A phenylalanine, the only strand residue in a site otherwise built from helices and loops, marked the surface addressed in this study. The target was a SnoaL-like domain-containing protein from Sphingomonadaceae, and the binder was a nanobody of 115 residues. All structures were computer models, and all effects on binding were predicted by evaluating the modelled interfaces, with nothing measured.

Target sequence: MALEWVADFFRDADTVKIDNLAKWFADDIDLRFANNPAIRDKQTAVEVMGGFYSSIAGMKHEPVHMYAAGDDDTASQYAIVTYTRHDGRDVPLPVSSLLHRNAAGQLDKLWIYIDIAPLYAEATA

Starting nanobody sequence: QVQLVESGGALVQPGGSLRLSCAASGFNVKFWLMRWYRQAPGKEREWVAGMLGFFGVISYEDSVKGRFTISRDDARNTVYLQMNSLKPEDTAVYYCNVEKGSDYWGQGTQVTVSS

Here is the predicted structure of the unmutated complex.
Amino acid sequence: MALEWVADFFRDADTVKIDNLAKWFADDIDLRFANNPAIRDKQTAVEVMGGFYSSIAGMKHEPVHMYAAGDDDTASQYAIVTYTRHDGRDVPLPVSSLLHRNAAGQLDKLWIYIDIAPLYAEATA
Amino acid sequence: QVQLVESGGALVQPGGSLRLSCAASGFNVKFWLMRWYRQAPGKEREWVAGMLGFFGVISYEDSVKGRFTISRDDARNTVYLQMNSLKPEDTAVYYCNVEKGSDYWGQGTQVTVSS
């Protein structure tokens, strides 16, 4: 069972550098982030994730459960992800991700289930 | 190249309304964290409202909640700040901001609330 590529992906994602994330994306990636409409082209997916990355100062995935389908190209991960805000606060959130890689080893599915509202809550609230 | 141009600032009476516009070029406002700030004379620039539009995230500074509304028009690549029930303490230069690798700012637009 080779879940190593999933760990490699999230290590690259945790750099919060869009080029490190974007190298994983297939041209026809199906990106889903929270309840937003699906993004089905690489250029738009990179822009969307770039915008998200610009809104945080840091990110660290700590996996709790990792599962693979029988072909090891479909995986899911439940993690506690600690986001660091630009004001320096850490916000740990539960995040569930579903991933699929194509024959070239690139992601053609990245489905991220998260409630990001606490990440943007005001300090005085 | 990232550019932000604010407009719509004016002199208004207390209780009045204005809509500020931030016309953006060089990026798509829908996908980036867009913010309004304001700076009163002799004061530090302070955050007013923010929007991460694609993700449906909108937030406001407490003193403007219920009076100000941030919105966007994707076809015009423009962010708005609708300001209602204006008070003299809202008098400031209002700035549009985007955080895209670094902070980018517009030139600002003057809002004056005076009787």
């Amino acid at each position: 069972m080779a879940l190593e590529w999933v760990a490699d992906f999230f290590r690259d994602a945790d750099t919060v550098k869009i080029d490190n994330l974007a190298k994983w994306f297939a041209d026809d990636i199906d990106l889903r982030f929270a309840n937003n409409p699906a993004i089905r082209d690489k250029q738009t997916a990179v822009e969307v994730m770039g915008g998200f990355y610009s809104s945080i100062a840091g990110m660290k995935h700590e996996p709790v459960h990792m599962y693979a389908a029988g072909d090891d190209d479909t995986a899911s991960q439940y993690a506690i992800v600690t986001y660091t805000r630009h004001d320096g606060r850490d916000v740990p959130l539960p995040v569930s991700s579903l991933l699929h890689r194509n024959a070239a080893g690139q992601l053609d599915k990245l489905w991220i289930y998260i409630d990001i509202a606490p990440l943007y809550a005001e300090a005085t609230a | 190249q990232v550019q932000l141009v604010e407009s719509g600032g004016a002199l208004v009476q207390p209780g009045g309304s204005l809509r500020l516009s931030c016309a953006a070029s060089g990026f798509n406002v829908k996908f980036w964290l867009m913010r309004w700030y304001r700076q009163a004379p002799g004061k530090e620039r302070e955050w007013v409202a923010g929007m991460l539009g694609f993700f449906g995230v909108i937030s406001y500074e407490d003193s403007v909640k219920g009076r100000f509304t941030i919105s966007r028009d994707d076809a015009r690549n423009t962010v708005y700040l609708q300001m209602n029930s204006l008070k003299p303490e809202d008098t400031a230069v209002y700035y549009c901001n985007v955080e895209k690798g670094s902070d980018y700012w517009g030139q600002g637009t003057q809002v004056t609330v005076s009787s």

Residues are numbered sequentially along each chain, without an antibody numbering scheme. In the starting model, the nanobody's CDR1 lay along a helical stretch of the target, with Phe31 against target Thr44, Glu47 and Val48. From CDR2, Phe54 met target Asn36, Ile39 and Val48, while Phe55 reached the strand phenylalanine, target Phe33, together with Val48, Phe52 and Ile116. Each trial altered the template, meaning the best design so far, and was compared with it.

Trial 1 made the CDR1 substitution F31N, and predicted binding was weaker. The asparagine formed a hydrogen bond to target Glu47 and still packed against Glu47 and Val48, but it did not reach Thr44 as the ring had. The backbone of binder Asn28 also lost its hydrogen bond to Glu47. Farther away, binder Lys65 gained a salt bridge to target Glu122, while binder Asp62 came near that same negative charge. The new polar contacts apparently did not repay the loss of a broad nonpolar surface, and the template stayed as it was.

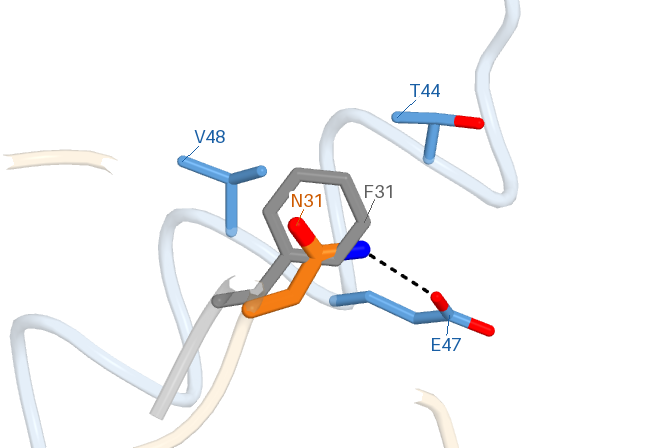
F31N is shown beside target Thr44, Glu47 and Val48, with the old side chain gray, the new one orange and the target residues blue. Here and below, any dashes link polar atoms that lie close in one sampled model; the text goes by what most predictions agree on, which may be fewer bonds.

Trial 2 combined F31Y and W32S in CDR1 and was predicted to strengthen binding greatly. Tyr31 preserved the ring's packing on target Thr44, Glu47 and Val48. Trp32 had rested on target Gly50, Gly51 and Ser54, whereas the small serine only grazed Gly51. Binder Leu33 gained contact with target Ser54, and binder Asn28 now bonded to Glu47 through its side chain instead of its backbone. Removing the bulky indole may have let the loop settle better against the helix, but this trial could not divide the credit between the substitutions. Both entered the template.

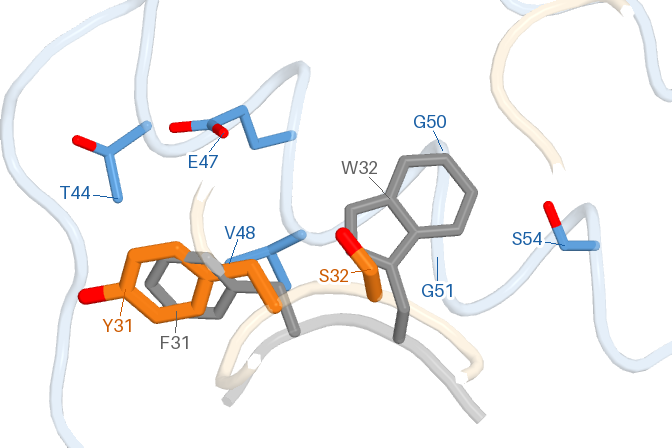
F31Y and W32S are shown with target Thr44, Glu47, Val48, Gly50, Gly51 and Ser54.

In trial 3, F54L in CDR2 made predicted binding much weaker. The template's Phe54 lay against target Asn36, Pro37, Ile39 and Val48, bridging a loop and a helix. The leucine variant could not be placed reliably on the target, so its contacts were unknown. Leucine is hydrophobic too, but it is shorter and lacks a flat face, which suggested that this patch required a particular size and shape. Phe54 was retained.

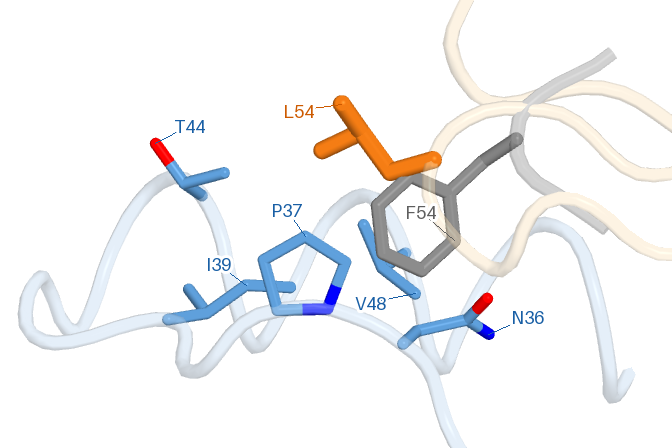
F54L is shown with target Asn36, Pro37, Ile39, Thr44 and Val48.

Trial 4 paired N28D in CDR1 with F54N in CDR2. Predicted binding was far weaker, and no dependable model of the complex emerged. Binder Asn28 had been hydrogen-bonded to target Glu47, and an aspartate would bring a like charge toward that carboxylate. At position 54, a small amide replaced the ring that had covered target Pro37, Ile39 and Val48. Either change could have been responsible, and neither was kept.

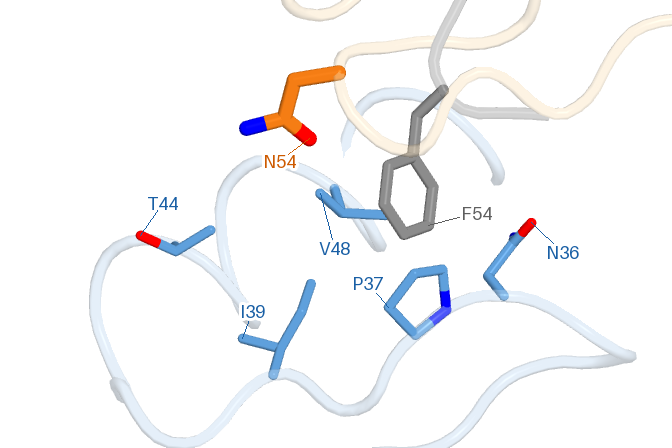
F54N is shown with target Asn36, Pro37, Ile39, Thr44 and Val48.

The substitution in trial 5, L33E in CDR1, was predicted to strengthen binding. Leucine had simply packed against target Ser54 and Ser55. Glutamate maintained that packing and added hydrogen bonds to the Ser54 side chain and the Ser55 backbone. Binder Arg35 also gained a hydrogen bond to the backbone of Ser54, and the backbone of binder Asn28 regained its bond to Glu47. These serines offered polar groups that a hydrocarbon could not satisfy, which probably explained the advantage of a carboxylate. Glu33 joined the template.

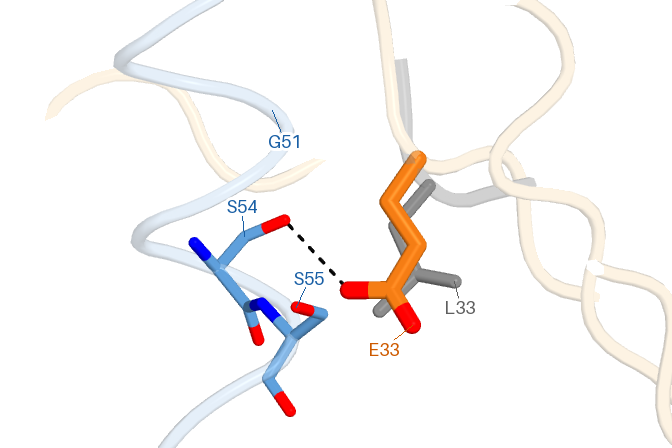
L33E is shown with target Gly51, Ser54 and Ser55.

Trial 6 introduced N28T in CDR1 and gave stronger predicted binding. Like asparagine, threonine hydrogen-bonded to target Glu47 through both backbone and side chain, although it packed less against that residue. The contacts therefore did not explain the gain. A compact, branched side chain may have presented its hydrogen-bond donor with less freedom of movement. Thr28 was carried forward.

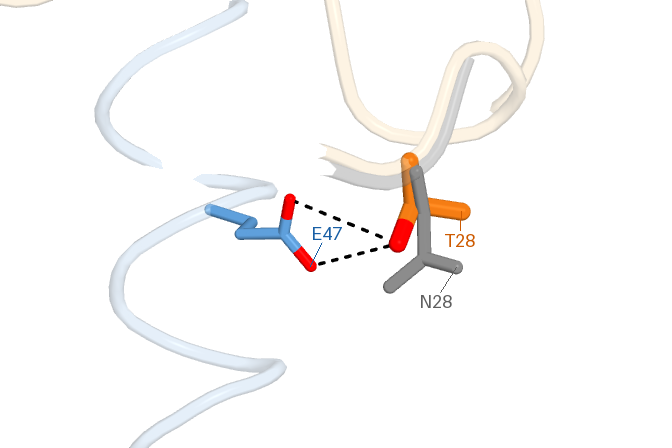
N28T is shown with target Glu47.

Trial 7 tested F55E in CDR2, which was predicted to weaken binding severely. Phe55 had occupied a hydrophobic cluster formed by target Phe33, Val48, Phe52 and Ile116, and the glutamate variant yielded no trustworthy binding arrangement. A carboxylate in that cluster would give up water without finding a polar partner. The residue type that had suited the target's serines thus seemed badly matched here, and Phe55 remained.

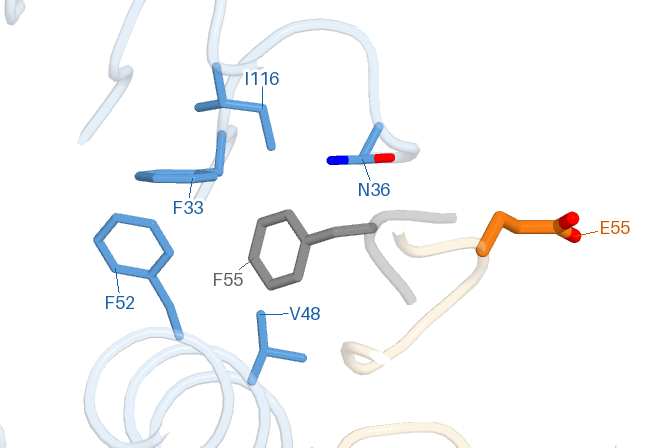
F55E is shown with the variant laid onto the earlier design's pose, beside target Phe33, Asn36, Val48, Phe52 and Ile116.

With Y31W in trial 8, predicted binding was weaker. Tryptophan packed on the same target residues as tyrosine, namely Thr44, Glu47 and Val48, but binder Thr28 lost its side-chain hydrogen bond to Glu47. The larger ring gained no new partner and may have disturbed the neighboring polar contact. The template kept its tyrosine.

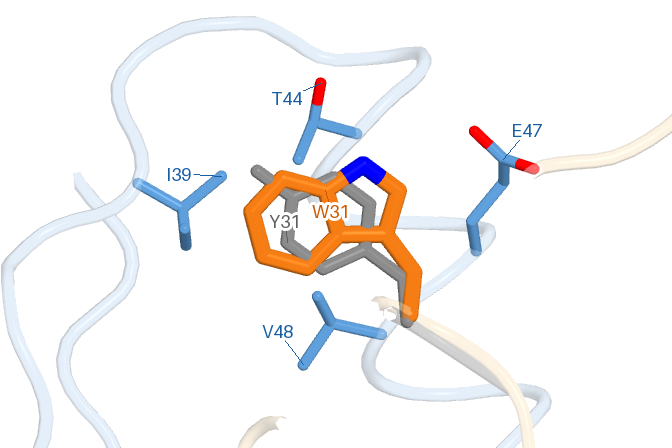
Y31W is shown with target Ile39, Thr44, Glu47 and Val48.

Trial 9 applied Y31F, restoring the starting residue, and this was predicted to weaken binding. Packing against target Thr44, Glu47 and Val48 was unchanged, so the contacts offered no explanation. Because the two side chains differ only by a hydroxyl, the comparison indicated that this group was useful in the current template, even though no hydrogen bond to the target was identified for it. Tyr31 stayed.

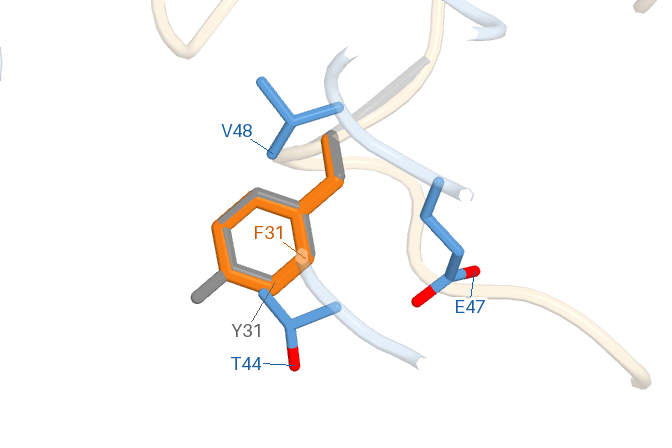
Y31F is shown with target Thr44, Glu47 and Val48.

In trial 10, the CDR2 substitution F55M left predicted binding much weaker. Methionine still touched target Phe33 and Ile116 but no longer reached Val48 or Phe52. Binder Phe54 also lost contact with target Pro37, as did binder Glu99 with target Ser54. Together with the glutamate result, this suggested that the cluster needed a side chain that was both nonpolar and broad enough to span it. The slender, flexible methionine was not adopted.

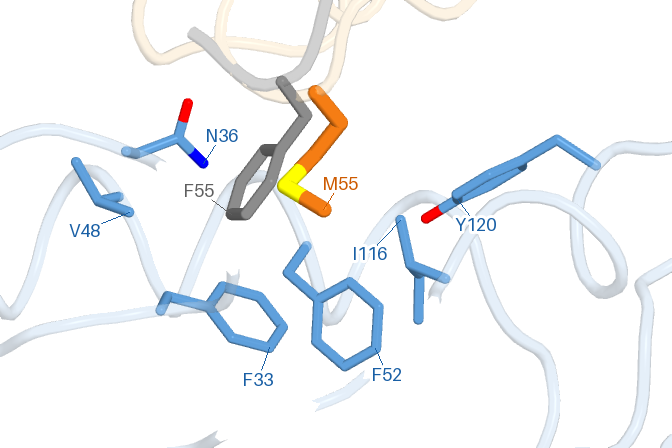
F55M is shown with target Phe33, Asn36, Val48, Phe52, Ile116 and Tyr120.

Trial 11 placed T28K in CDR1, and the predicted result was a large loss of binding strength. Threonine's backbone and side-chain hydrogen bonds to target Glu47 both disappeared, and lysine made only glancing contact with it. Opposite charges might have been expected to pair, but no salt bridge formed in the model. A short hydrogen-bond donor apparently suited this spacing better than a long charged chain, and Thr28 was retained.

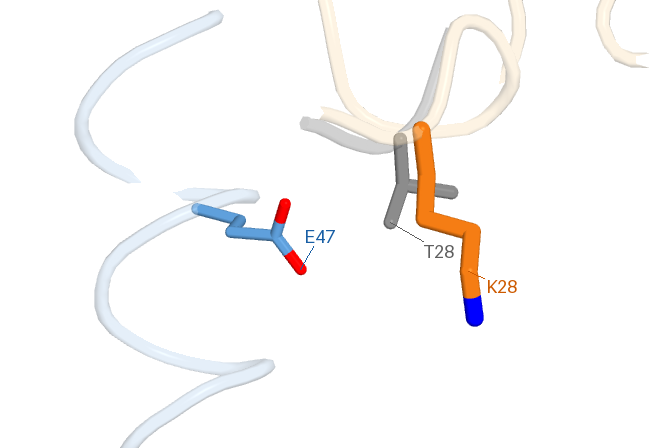
T28K is shown with target Glu47.

Trial 12 examined L52Q in CDR2. Binding was predicted to be far weaker. In the template, Leu52 packed against target Gly51, whereas glutamine hydrogen-bonded to the backbone of that glycine and touched target Tyr120. Binder Phe55 gained contact with Tyr120 but lost Val48, binder Phe54 lost Pro37, and binder Glu33 lost its bond to Ser54. The new hydrogen bond thus seemed to come at the cost of a poorer fit for several neighbors, and the leucine was kept.

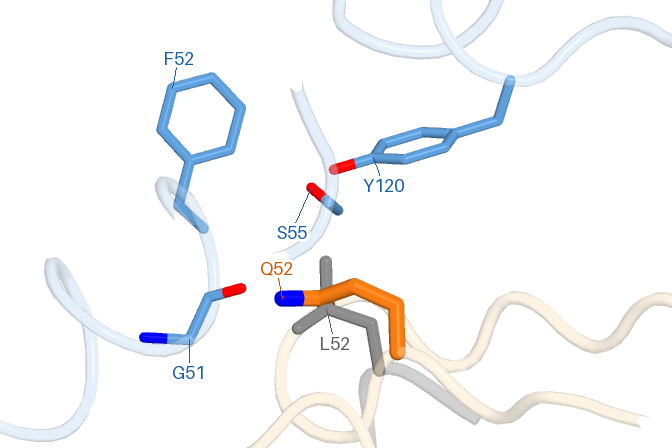
L52Q is shown with target Gly51, Phe52, Ser55 and Tyr120.

Trial 13 brought together R35Y, at the end of CDR1, and K100Y, in CDR3. The pair was predicted to weaken binding sharply, and the variant had no reliable placement on the target. Arg35 had donated a hydrogen bond to the backbone of target Ser54, while Lys100 had only brushed target Glu47. Losing the arginine's bond was a plausible cause, but so was crowding by either new ring or the removal of positive charge. The template was unchanged.

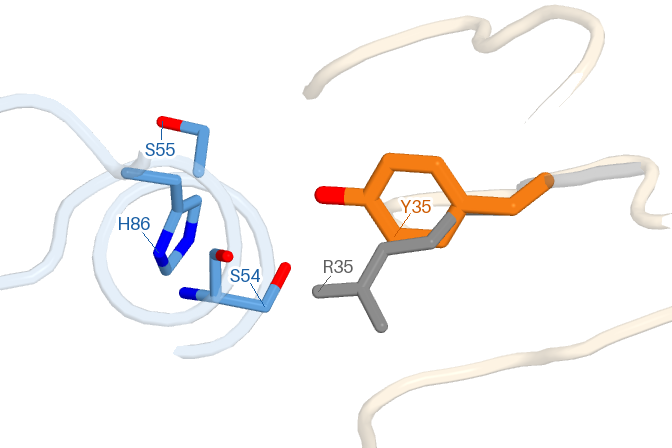
R35Y is shown with the variant laid onto the earlier design's pose, beside target Ser54, Ser55 and His86.

For Y31W with F54I in trial 14, predicted binding was much weaker. Trp31 again covered target Thr44, Glu47 and Val48. Ile54 kept Asn36 and Val48 and touched target Phe33, but gave up Pro37 and Ile39. Binder Phe55 lost Val48, while both it and binder Leu52 gained contact with target Tyr120, and Leu52 also met target Ser55. Since Y31W alone had carried a smaller penalty, the isoleucine probably added to the loss, in keeping with the earlier leucine result. Neither substitution was retained.

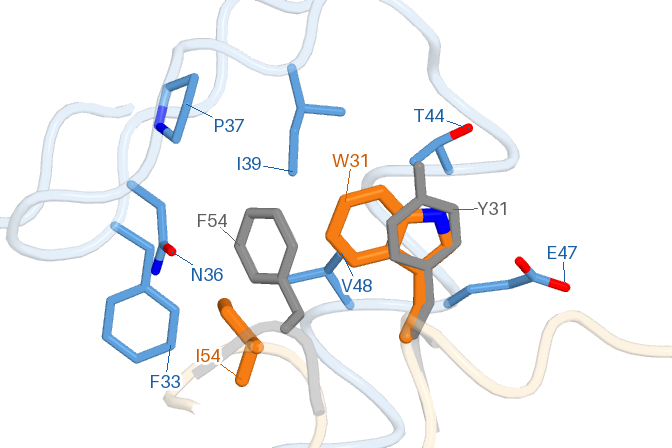
Y31W and F54I are shown with target Phe33, Asn36, Pro37, Ile39, Thr44, Glu47 and Val48.

Trial 15 made the substitution Y31V, which greatly weakened predicted binding. The tyrosine had stretched across target Thr44, Glu47 and Val48, whereas the valine variant could not be modelled in a convincing complex. A short, branched side chain was probably unable to cover that length of helix, and the template again kept Tyr31.

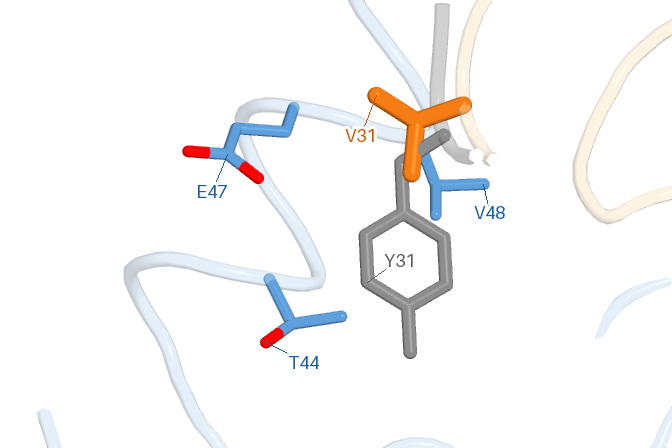
Y31V is shown with target Thr44, Glu47 and Val48.

In trial 16, L52Y was predicted to weaken binding by a wide margin. Leucine had rested on target Gly51, and with tyrosine in its place the position of the nanobody became uncertain. A glycine lets a partner approach the helix closely, which may have left little room for a rigid ring. Taken with the glutamine result, this pointed to a preference for a nonpolar side chain of moderate size. Leu52 remained.

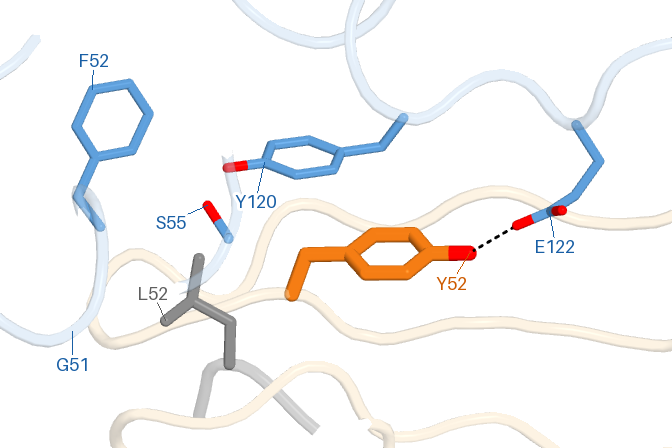
L52Y is shown with target Gly51, Phe52, Ser55, Tyr120 and Glu122.

Trial 17 combined Y31L and S32G in CDR1, and predicted binding was weaker. Leu31 still packed against target Thr44, Glu47 and Val48, and Gly32 lightly touched Glu47 as well as Gly51. Binder Arg35 gained a hydrogen bond to the side chain of target Ser54. However, the backbone of binder Thr28 lost its bond to Glu47, binder Phe54 lost Pro37, and binder Glu99 lost Ser54. Either the missing ring or the added flexibility of glycine could have shifted the interface, and the pair was set aside.

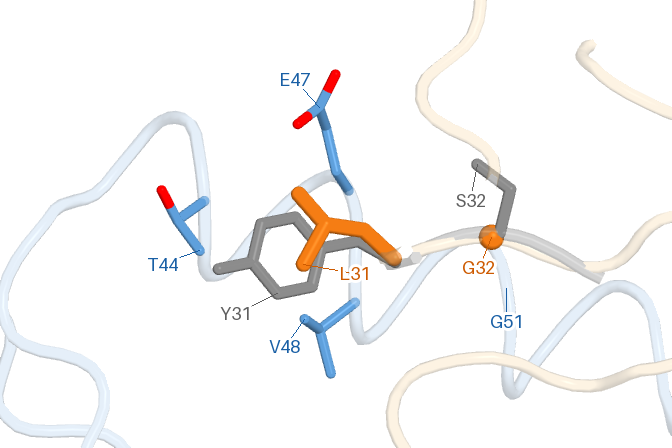
Y31L and S32G are shown with target Thr44, Glu47, Val48 and Gly51.

The best design overall was therefore the template from trial 6, carrying N28T, F31Y, W32S and L33E. Its predicted binding was far stronger than that of the starting nanobody, and its interface was modelled with confidence.

Final nanobody sequence: QVQLVESGGALVQPGGSLRLSCAASGFTVKYSEMRWYRQAPGKEREWVAGMLGFFGVISYEDSVKGRFTISRDDARNTVYLQMNSLKPEDTAVYYCNVEKGSDYWGQGTQVTVSS

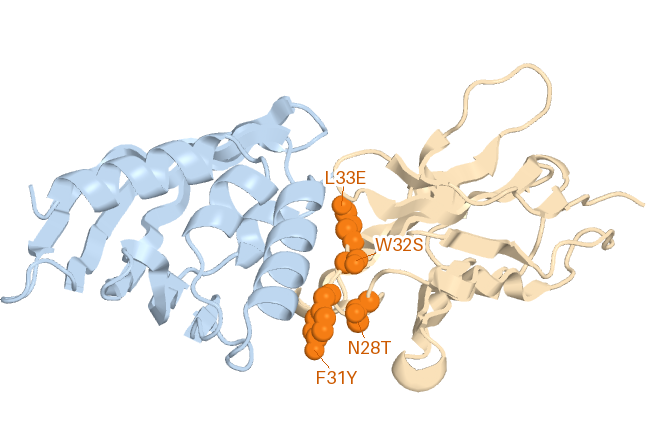
The whole final complex is shown with the target pale blue, the binder pale orange and the side chains that differ from the start as orange spheres.

For this target, the predictions favored an aromatic core flanked by well-placed hydrogen bonds. Binder Phe55 filled the cluster of target Phe33, Val48, Phe52 and Ile116, and binder Phe54 covered target Asn36, Pro37, Ile39 and Val48. Tyrosine was the preferred residue at binder position 31, across target Thr44, Glu47 and Val48, and leucine at position 52, against target Gly51. On the polar flanks, the models favored a short donor, Thr28, for target Glu47 and a carboxylate, Glu33, for target Ser54 and Ser55. Binder Arg35, Val57, Lys65 and Glu99 supplied further contacts, and a small serine at position 32 accompanied the large predicted gain, but none of these was tested alone. The predictions argued against non-aromatic replacements at positions 54 and 55, small side chains or tryptophan at 31, a polar or bulky residue at 52, and lysine at 28. A new hydrogen bond was favored where it preserved the surrounding packing, and disfavored where that packing was lost.